# Fitting an antibody to a helical patch on a DUF4186 protein

A helical surface offers a binder few free backbone groups, since most are already hydrogen bonded within the helix. Recognition rests largely on side chains, and at this site they made mixed demands: acids, lysines and amides that need polar partners if buried lay beside hydrophobic residues that favor being covered. The site belongs to a DUF4186 domain-containing protein from Bacillota, and the binder was an antibody Fv.

Target sequence: MNLTIYNNVINKLQKSKFRSSFKLKQKDIDYINEKGMSMIKRHAVDFINQKLAPANPENDGKQTPMKNHPVFIAMHACACCCRTCLYKWHKIPMNKELTKDEKNYIYGLLIYWIILEYKKHL

Starting design: VH: EVQLVESGAEVKKPGSSVKVSCKASGDTGNGFSMSWVRQAPGQGLEWMGGIIPLIPETNYAQKFQGRVTITADESTSTAYMELSSLRSEDTAVYYCARFPYNKSTNIEKVLENFVWGQGTTVTVSS VL: QSALTQPASVSGSLGQSVTISCTGSSSDVGNLKFVSWYQQHPGKAPNLMIYDTNRASGVSNRFSGSKSGNTASLTISGLQAEDEADYYCSSRTSSRLWVFGGGTKLTVL

Every structure and binding outcome here was predicted by computer, and none was measured. Residues are numbered sequentially along each chain, without an antibody numbering scheme.

In the starting model, heavy-chain loops CDR-H1 and CDR-H3 met at target Asn33, while CDR-H2 lay against target Gly36, Met37, Tyr118 and Lys119. Light-chain CDR-L3 reached the target's last residue, Leu122. In each round, a script made replacements in the best design so far, called the incumbent.

Round 1. Heavy-chain N30D + Y101D introduced two acids. Asn30 in CDR-H1 had rested on target Asn33 and hydrogen bonded to its backbone, and Tyr101 in CDR-H3 had lain against target Tyr118 and Leu122. The variant ranked about the same, and the start remained the incumbent. Asp30 bonded to the backbone of target Met37 instead, Asp101 kept only Leu122, and heavy-chain Thr105 gained a hydrogen bond to target Asp30. Gains and losses may have cancelled.

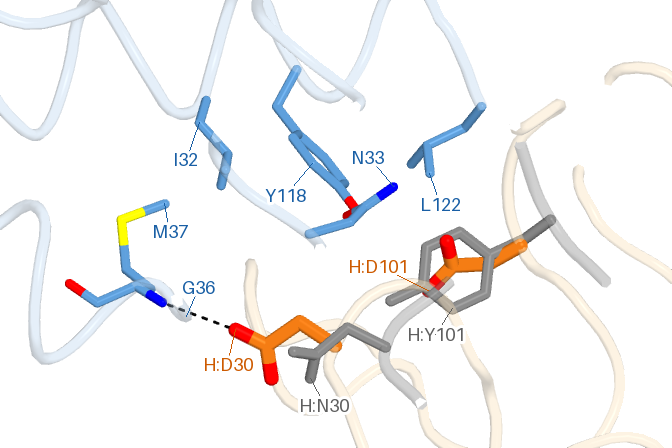
Heavy-chain N30D + Y101D near target Asn33, Met37, Tyr118 and Leu122, with old side chains in gray, new ones in orange and target residues in blue. Each close-up shows one of several predicted models, with close polar atoms joined by dashes; the description keeps to bonds found in a majority of the models.

Round 2. Heavy-chain N30H + G31S replaced the same asparagine and its neighbor, a glycine that only grazed target Asn33. Predicted affinity hardly moved, so neither was kept. His30 lay against target Asn33 and Gly36 without the hydrogen bond, and Ser31 settled on Asn33. The extra packing perhaps made up for the missing bond.

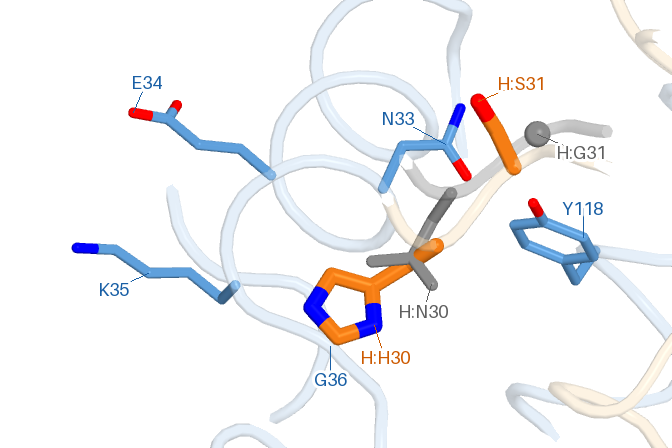
Heavy-chain N30H + G31S beside target Asn33 and Gly36.

Round 3. Light-chain N31R added a positive charge in CDR-L1, where the asparagine had no lasting contact with the target. The ranking was essentially unchanged, and the incumbent stayed. The arginine found no steady partner either, which probably explains the indifference.

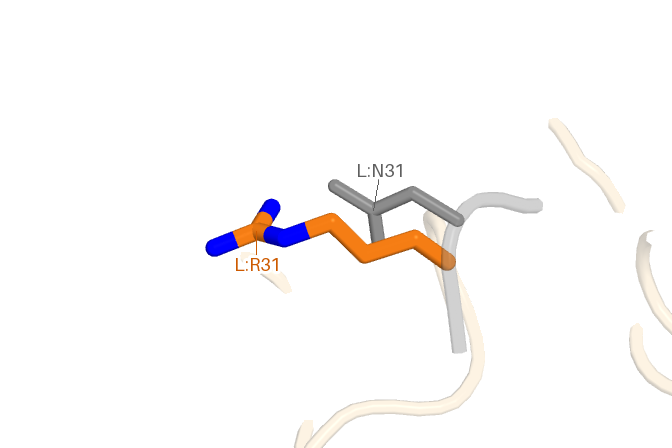
Light-chain N31R, with no target residue near enough to be drawn.

Round 4. Heavy-chain Y101F removed the hydroxyl from the ring lying on target Tyr118 and Leu122. This design was predicted to bind about as tightly as the incumbent and was set aside. Phe101 retained only Leu122, while heavy-chain Thr105 again bonded to target Asp30. The hydroxyl appeared dispensable.

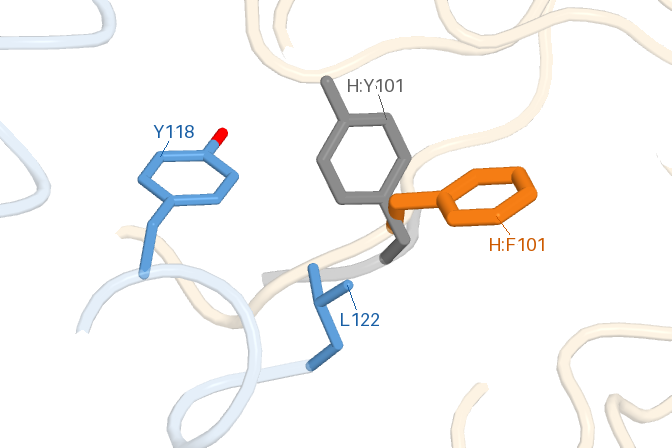
Heavy-chain Y101F with target Tyr118 and Leu122.

Round 5. Light-chain F34L shrank a CDR-L1 residue that had just brushed target Leu122. It ranked level with the incumbent and was not carried forward. The leucine made no steady contact, suggesting that the ring's glancing touch had been worth little.

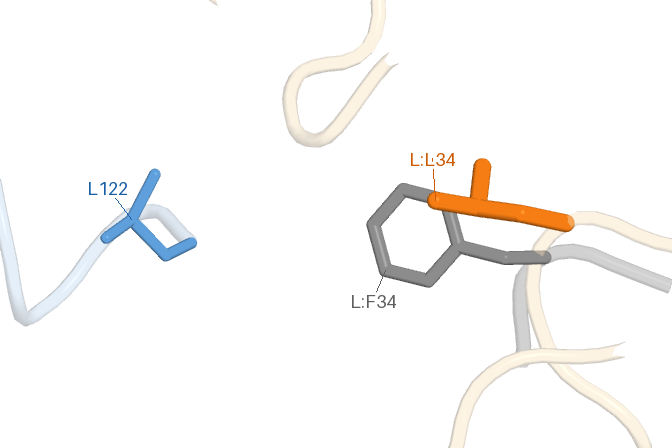
Light-chain F34L near target Leu122.

Round 6. Heavy-chain I55V + N102S shortened two side chains. Ile55 in CDR-H2 had packed against target Tyr118 and Lys119, and Asn102 in CDR-H3 had hydrogen bonded to target Asn33 and Tyr118. Predicted affinity held about steady, and the pair was dropped. Val55 kept both partners, but Ser102 made neither bond, and light-chain Arg92 let go of target Leu122. The contacts did not explain why these losses cost so little.

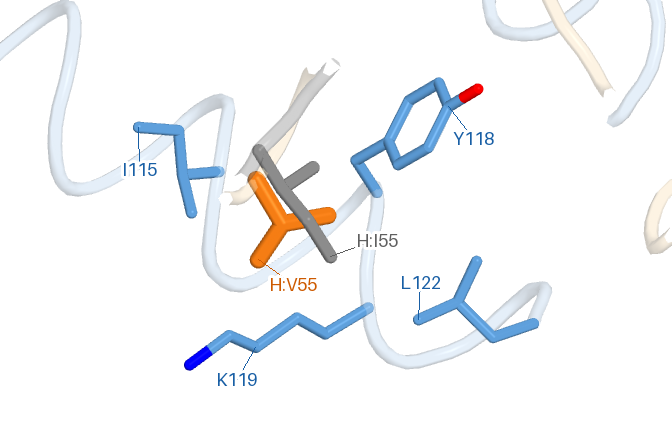
Heavy-chain I55V with target Ile115, Tyr118 and Lys119.

Round 7. Heavy-chain N102F + light-chain R92E put a ring in place of that bridging asparagine and reversed a charge in CDR-L3, where Arg92 had lain on target Leu122 and bonded to its backbone. The variant ranked worse and was discarded. No reliable bound structure emerged, so there were no contacts to read. The ring may have crowded a polar spot, or the glutamate may have been repelled by the target's terminal carboxylate.

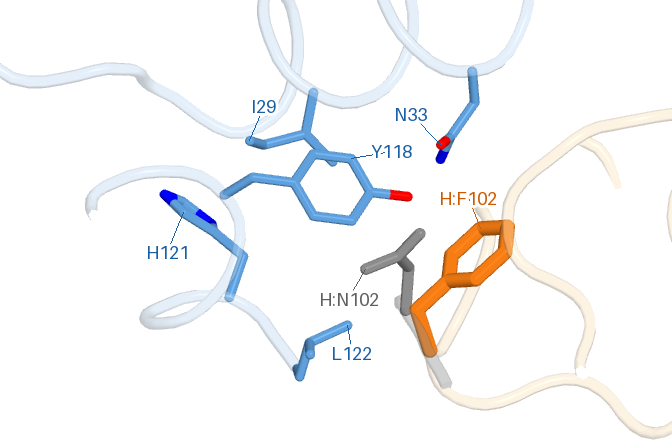
Heavy-chain N102F among target Ile29, Asn33 and Tyr118.

Round 8. Heavy-chain G29Y + light-chain R92K changed a CDR-H1 glycine that had no steady contact, along with the arginine holding target Leu122. Predicted affinity increased, and this became the incumbent. Tyr29 lay across target Asn33 and Glu34, whereas Lys92 only skimmed Leu122. Elsewhere in the heavy chain, Asn30 added a backbone-to-backbone hydrogen bond with target Asn33, Ile55 reached target Ile115, and Thr105 bonded to target Asp30. A better seated heavy chain is a plausible reason, though neither replacement was tested alone.

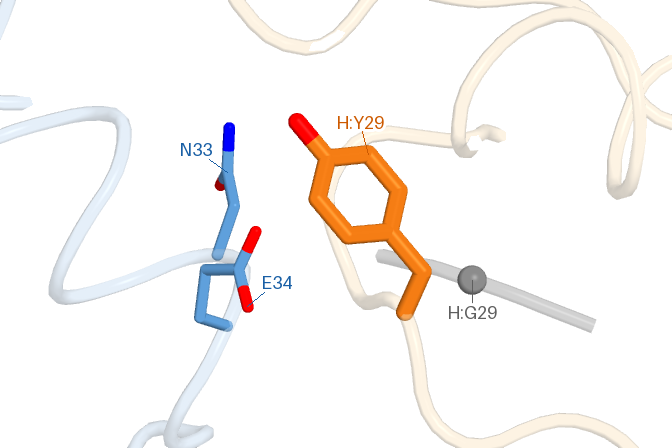
Heavy-chain G29Y beside target Asn33 and Glu34.

Round 9. Heavy-chain G31L + N102D enlarged a glycine lying at the edge of contact with target Asn33 and Tyr118, and charged the residue that hydrogen bonded to both. The design was predicted to bind far more weakly and was rejected. Its position on the target could not be modelled with confidence. Leucine may not have fitted the space left by glycine, and aspartate, unlike asparagine, has no side-chain hydrogen bond donor. Either could have been responsible.

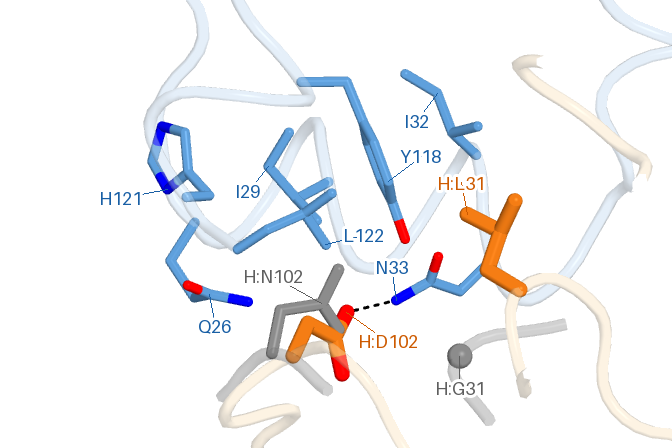
Heavy-chain G31L + N102D near target Asn33 and Tyr118.

Round 10. Heavy-chain L54G + E57D altered CDR-H2, where Leu54 had covered target Gly36, Met37 and Tyr118, and Glu57 had scarcely reached target Lys119. Predicted affinity decreased, so the incumbent stood. Gly54 merely grazed target Met37 and Lys41, Asp57 touched target Leu122, and heavy-chain Ile55 lost target Ile115. Losing the leucine's hydrophobic cover seems the likelier cause, although the shorter acid may have contributed.

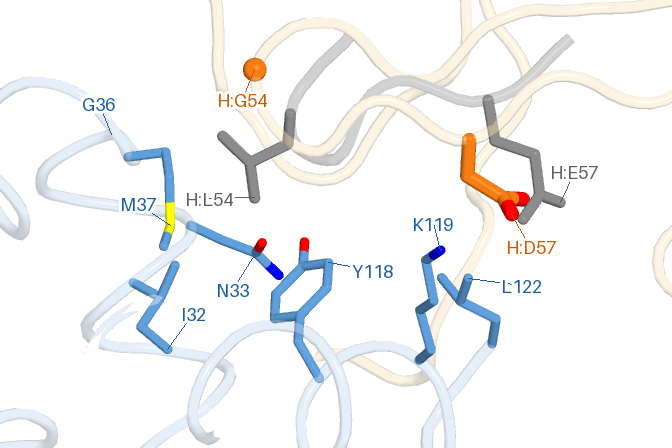
Heavy-chain L54G + E57D with target Gly36, Met37, Tyr118, Lys119 and Leu122.

Round 11. Heavy-chain Y29F + T105L removed two hydroxyls, one from the ring on target Asn33 and Glu34 and one from the CDR-H3 threonine bonded to target Asp30. The result ranked alongside the incumbent and was not adopted. Phe29 packed as tyrosine had, and Leu105 lay on target Gln26 and Lys27 while its backbone bonded to target Asp30. Heavy-chain Ser104 also bonded to that aspartate, and heavy-chain Lys109 formed a salt bridge with target Glu34. The added contacts brought no evident benefit.

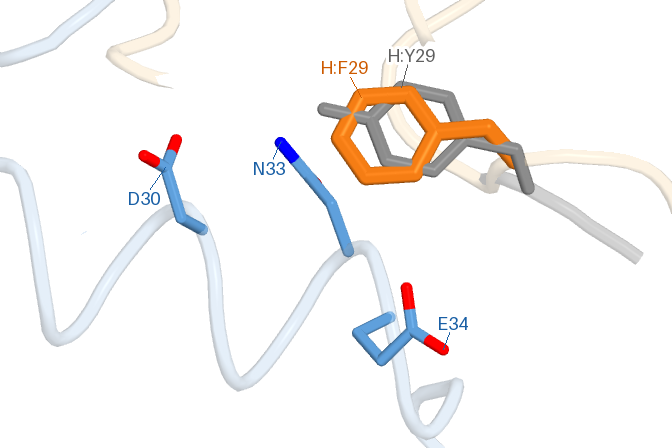
Heavy-chain Y29F near target Asp30, Asn33 and Glu34.

Round 12. Heavy-chain Y101A cut back to a methyl group the tyrosine that packed against target Tyr118 and Leu122 and, in this incumbent, also hydrogen bonded to Tyr118. The variant was predicted to bind more tightly and took over as incumbent. Ala101 made only faint contact with target His121 and Leu122, but heavy-chain Asn30 gained target Gly36, and heavy-chain Ser104 bonded to target Asp30. Removing the ring may have let the loops settle more comfortably. The larger phenylalanine and aspartate had brought no gain here, albeit in an earlier background.

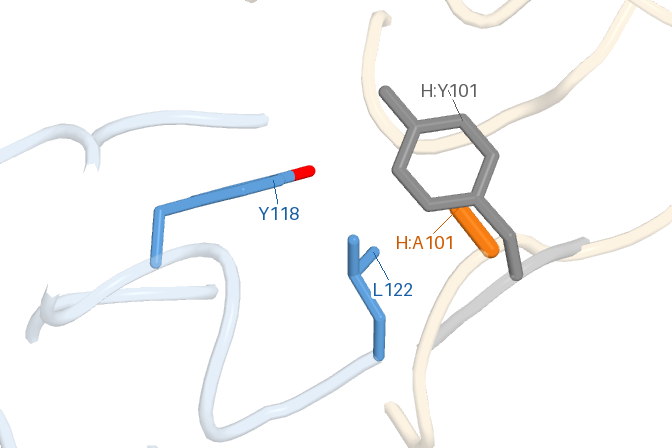
Heavy-chain Y101A with target Tyr118 and Leu122.

Round 13. Heavy-chain N30S + light-chain K92D replaced an asparagine that bonded twice to the backbone of target Asn33 and packed against Asn33 and Gly36, plus a lysine at the fringe of target Leu122. The pair ranked worse and was left behind. Ser30 kept both bonds but lost the packing, and Asp92 had no steady contact. The lost packing may have mattered, but this was also the second setback involving an acid at light-chain position 92, consistent with repulsion near the target's C-terminus.

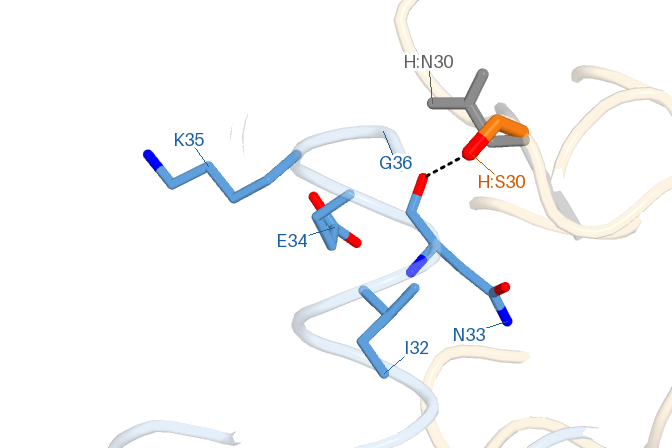
Heavy-chain N30S beside target Asn33 and Gly36.

Round 14. Heavy-chain Y29T exchanged the ring on target Asn33 and Glu34 for a small polar side chain. There was little change in predicted affinity, and tyrosine stayed. Thr29 hardly met Asn33, and light-chain Arg96 lost a hydrogen bond to the backbone of target Lys119. The ring seemed unnecessary in this background, a caution against crediting it alone for round 8.

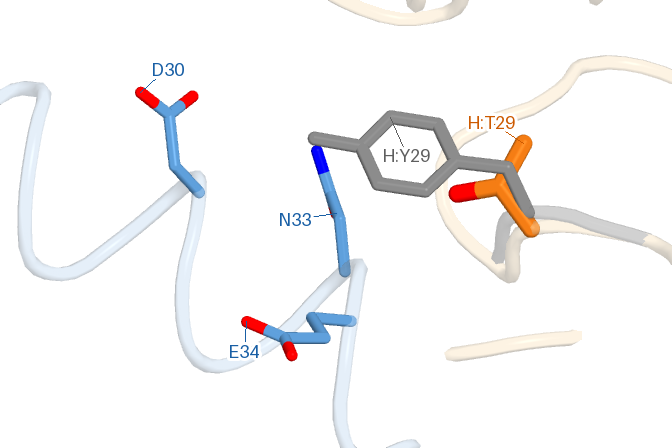
Heavy-chain Y29T near target Asn33 and Glu34.

Round 15. Heavy-chain T105R + light-chain R96N added an arginine to CDR-H3 and took one from CDR-L3. Thr105 had hydrogen bonded to target Asp30, while Arg96 had rested on target Leu122 and bonded to the backbone of target Lys119. This design ranked better and became the incumbent. Arg105 stretched along target Gln26, Lys27 and Asp30, making both a salt bridge and a backbone hydrogen bond to the aspartate. Asn96 still touched Leu122, and heavy-chain Tyr29 gained a hydrogen bond to target Asn33. The charge pair, which leucine could not supply in round 11, is a likely contributor, though the light-chain replacement may share the credit.

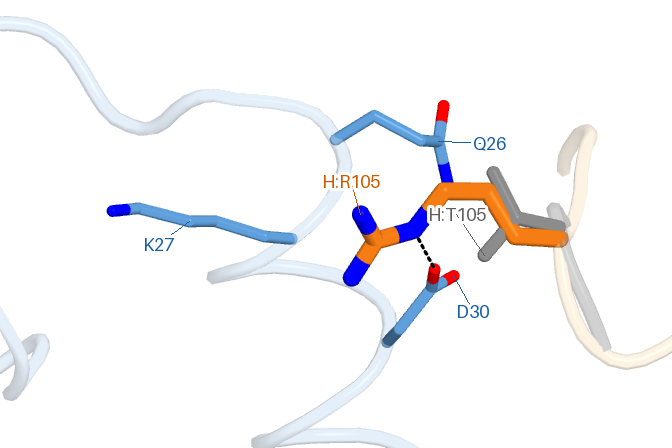
Heavy-chain T105R with target Gln26, Lys27 and Asp30.

Round 16. Heavy-chain G31L + R105Y put leucine at the glycine near target Asn33, and tyrosine in place of the arginine engaging target Gln26, Lys27 and Asp30. Predicted affinity decreased sharply, and the incumbent was retained. The modelled complex was too uncertain to interpret. Tyrosine could not have kept the salt bridge, but G31L appeared in both of the steepest declines, which suggests that this position had room for serine and too little for leucine.

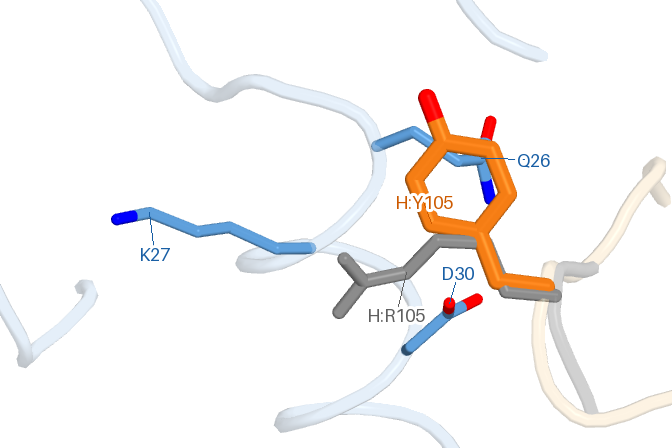
Heavy-chain R105Y with target Gln26, Lys27 and Asp30.

The best design was the one from round 15, which ranked far better than the start. It carried heavy-chain G29Y + Y101A + T105R and light-chain R92K + R96N.

Final design: VH: EVQLVESGAEVKKPGSSVKVSCKASGDTYNGFSMSWVRQAPGQGLEWMGGIIPLIPETNYAQKFQGRVTITADESTSTAYMELSSLRSEDTAVYYCARFPANKSRNIEKVLENFVWGQGTTVTVSS VL: QSALTQPASVSGSLGQSVTISCTGSSSDVGNLKFVSWYQQHPGKAPNLMIYDTNRASGVSNRFSGSKSGNTASLTISGLQAEDEADYYCSSKTSSNLWVFGGGTKLTVL

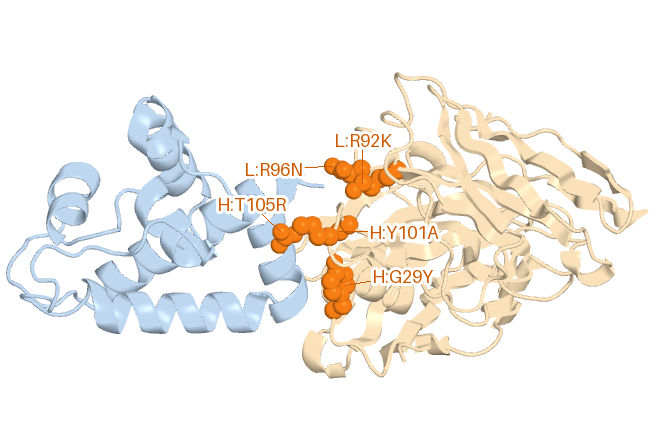
The whole final complex, with the target in pale blue, the binder in pale orange and side chains that differ from the start as orange spheres.

The predictions favored an interface carried mostly by the heavy chain. On the hydrophobic side, that meant aliphatic residues at heavy-chain positions 54 and 55, covering target Ile32, Gly36, Met37, Ile115 and Tyr118, with heavy-chain Glu57 pairing with target Lys119 nearby. On the polar side, they favored heavy-chain Arg105 and Ser104 around target Asp30, and heavy-chain Asn30 and Asn102 hydrogen bonding to target Asn33, although serine was tolerated at 102. Heavy-chain position 101 did best as a small alanine, while position 29 accepted tyrosine, phenylalanine or threonine.

The features to avoid all came from paired replacements, so each remains a suspect: bulk at heavy-chain position 31, a ring or an acid at 102, glycine at 54, tyrosine in place of Arg105, and an acid at light-chain position 92. Overall, the predictions favored side chains matched in size and charge to their part of the target, and extra contacts alone did not ensure a better rank.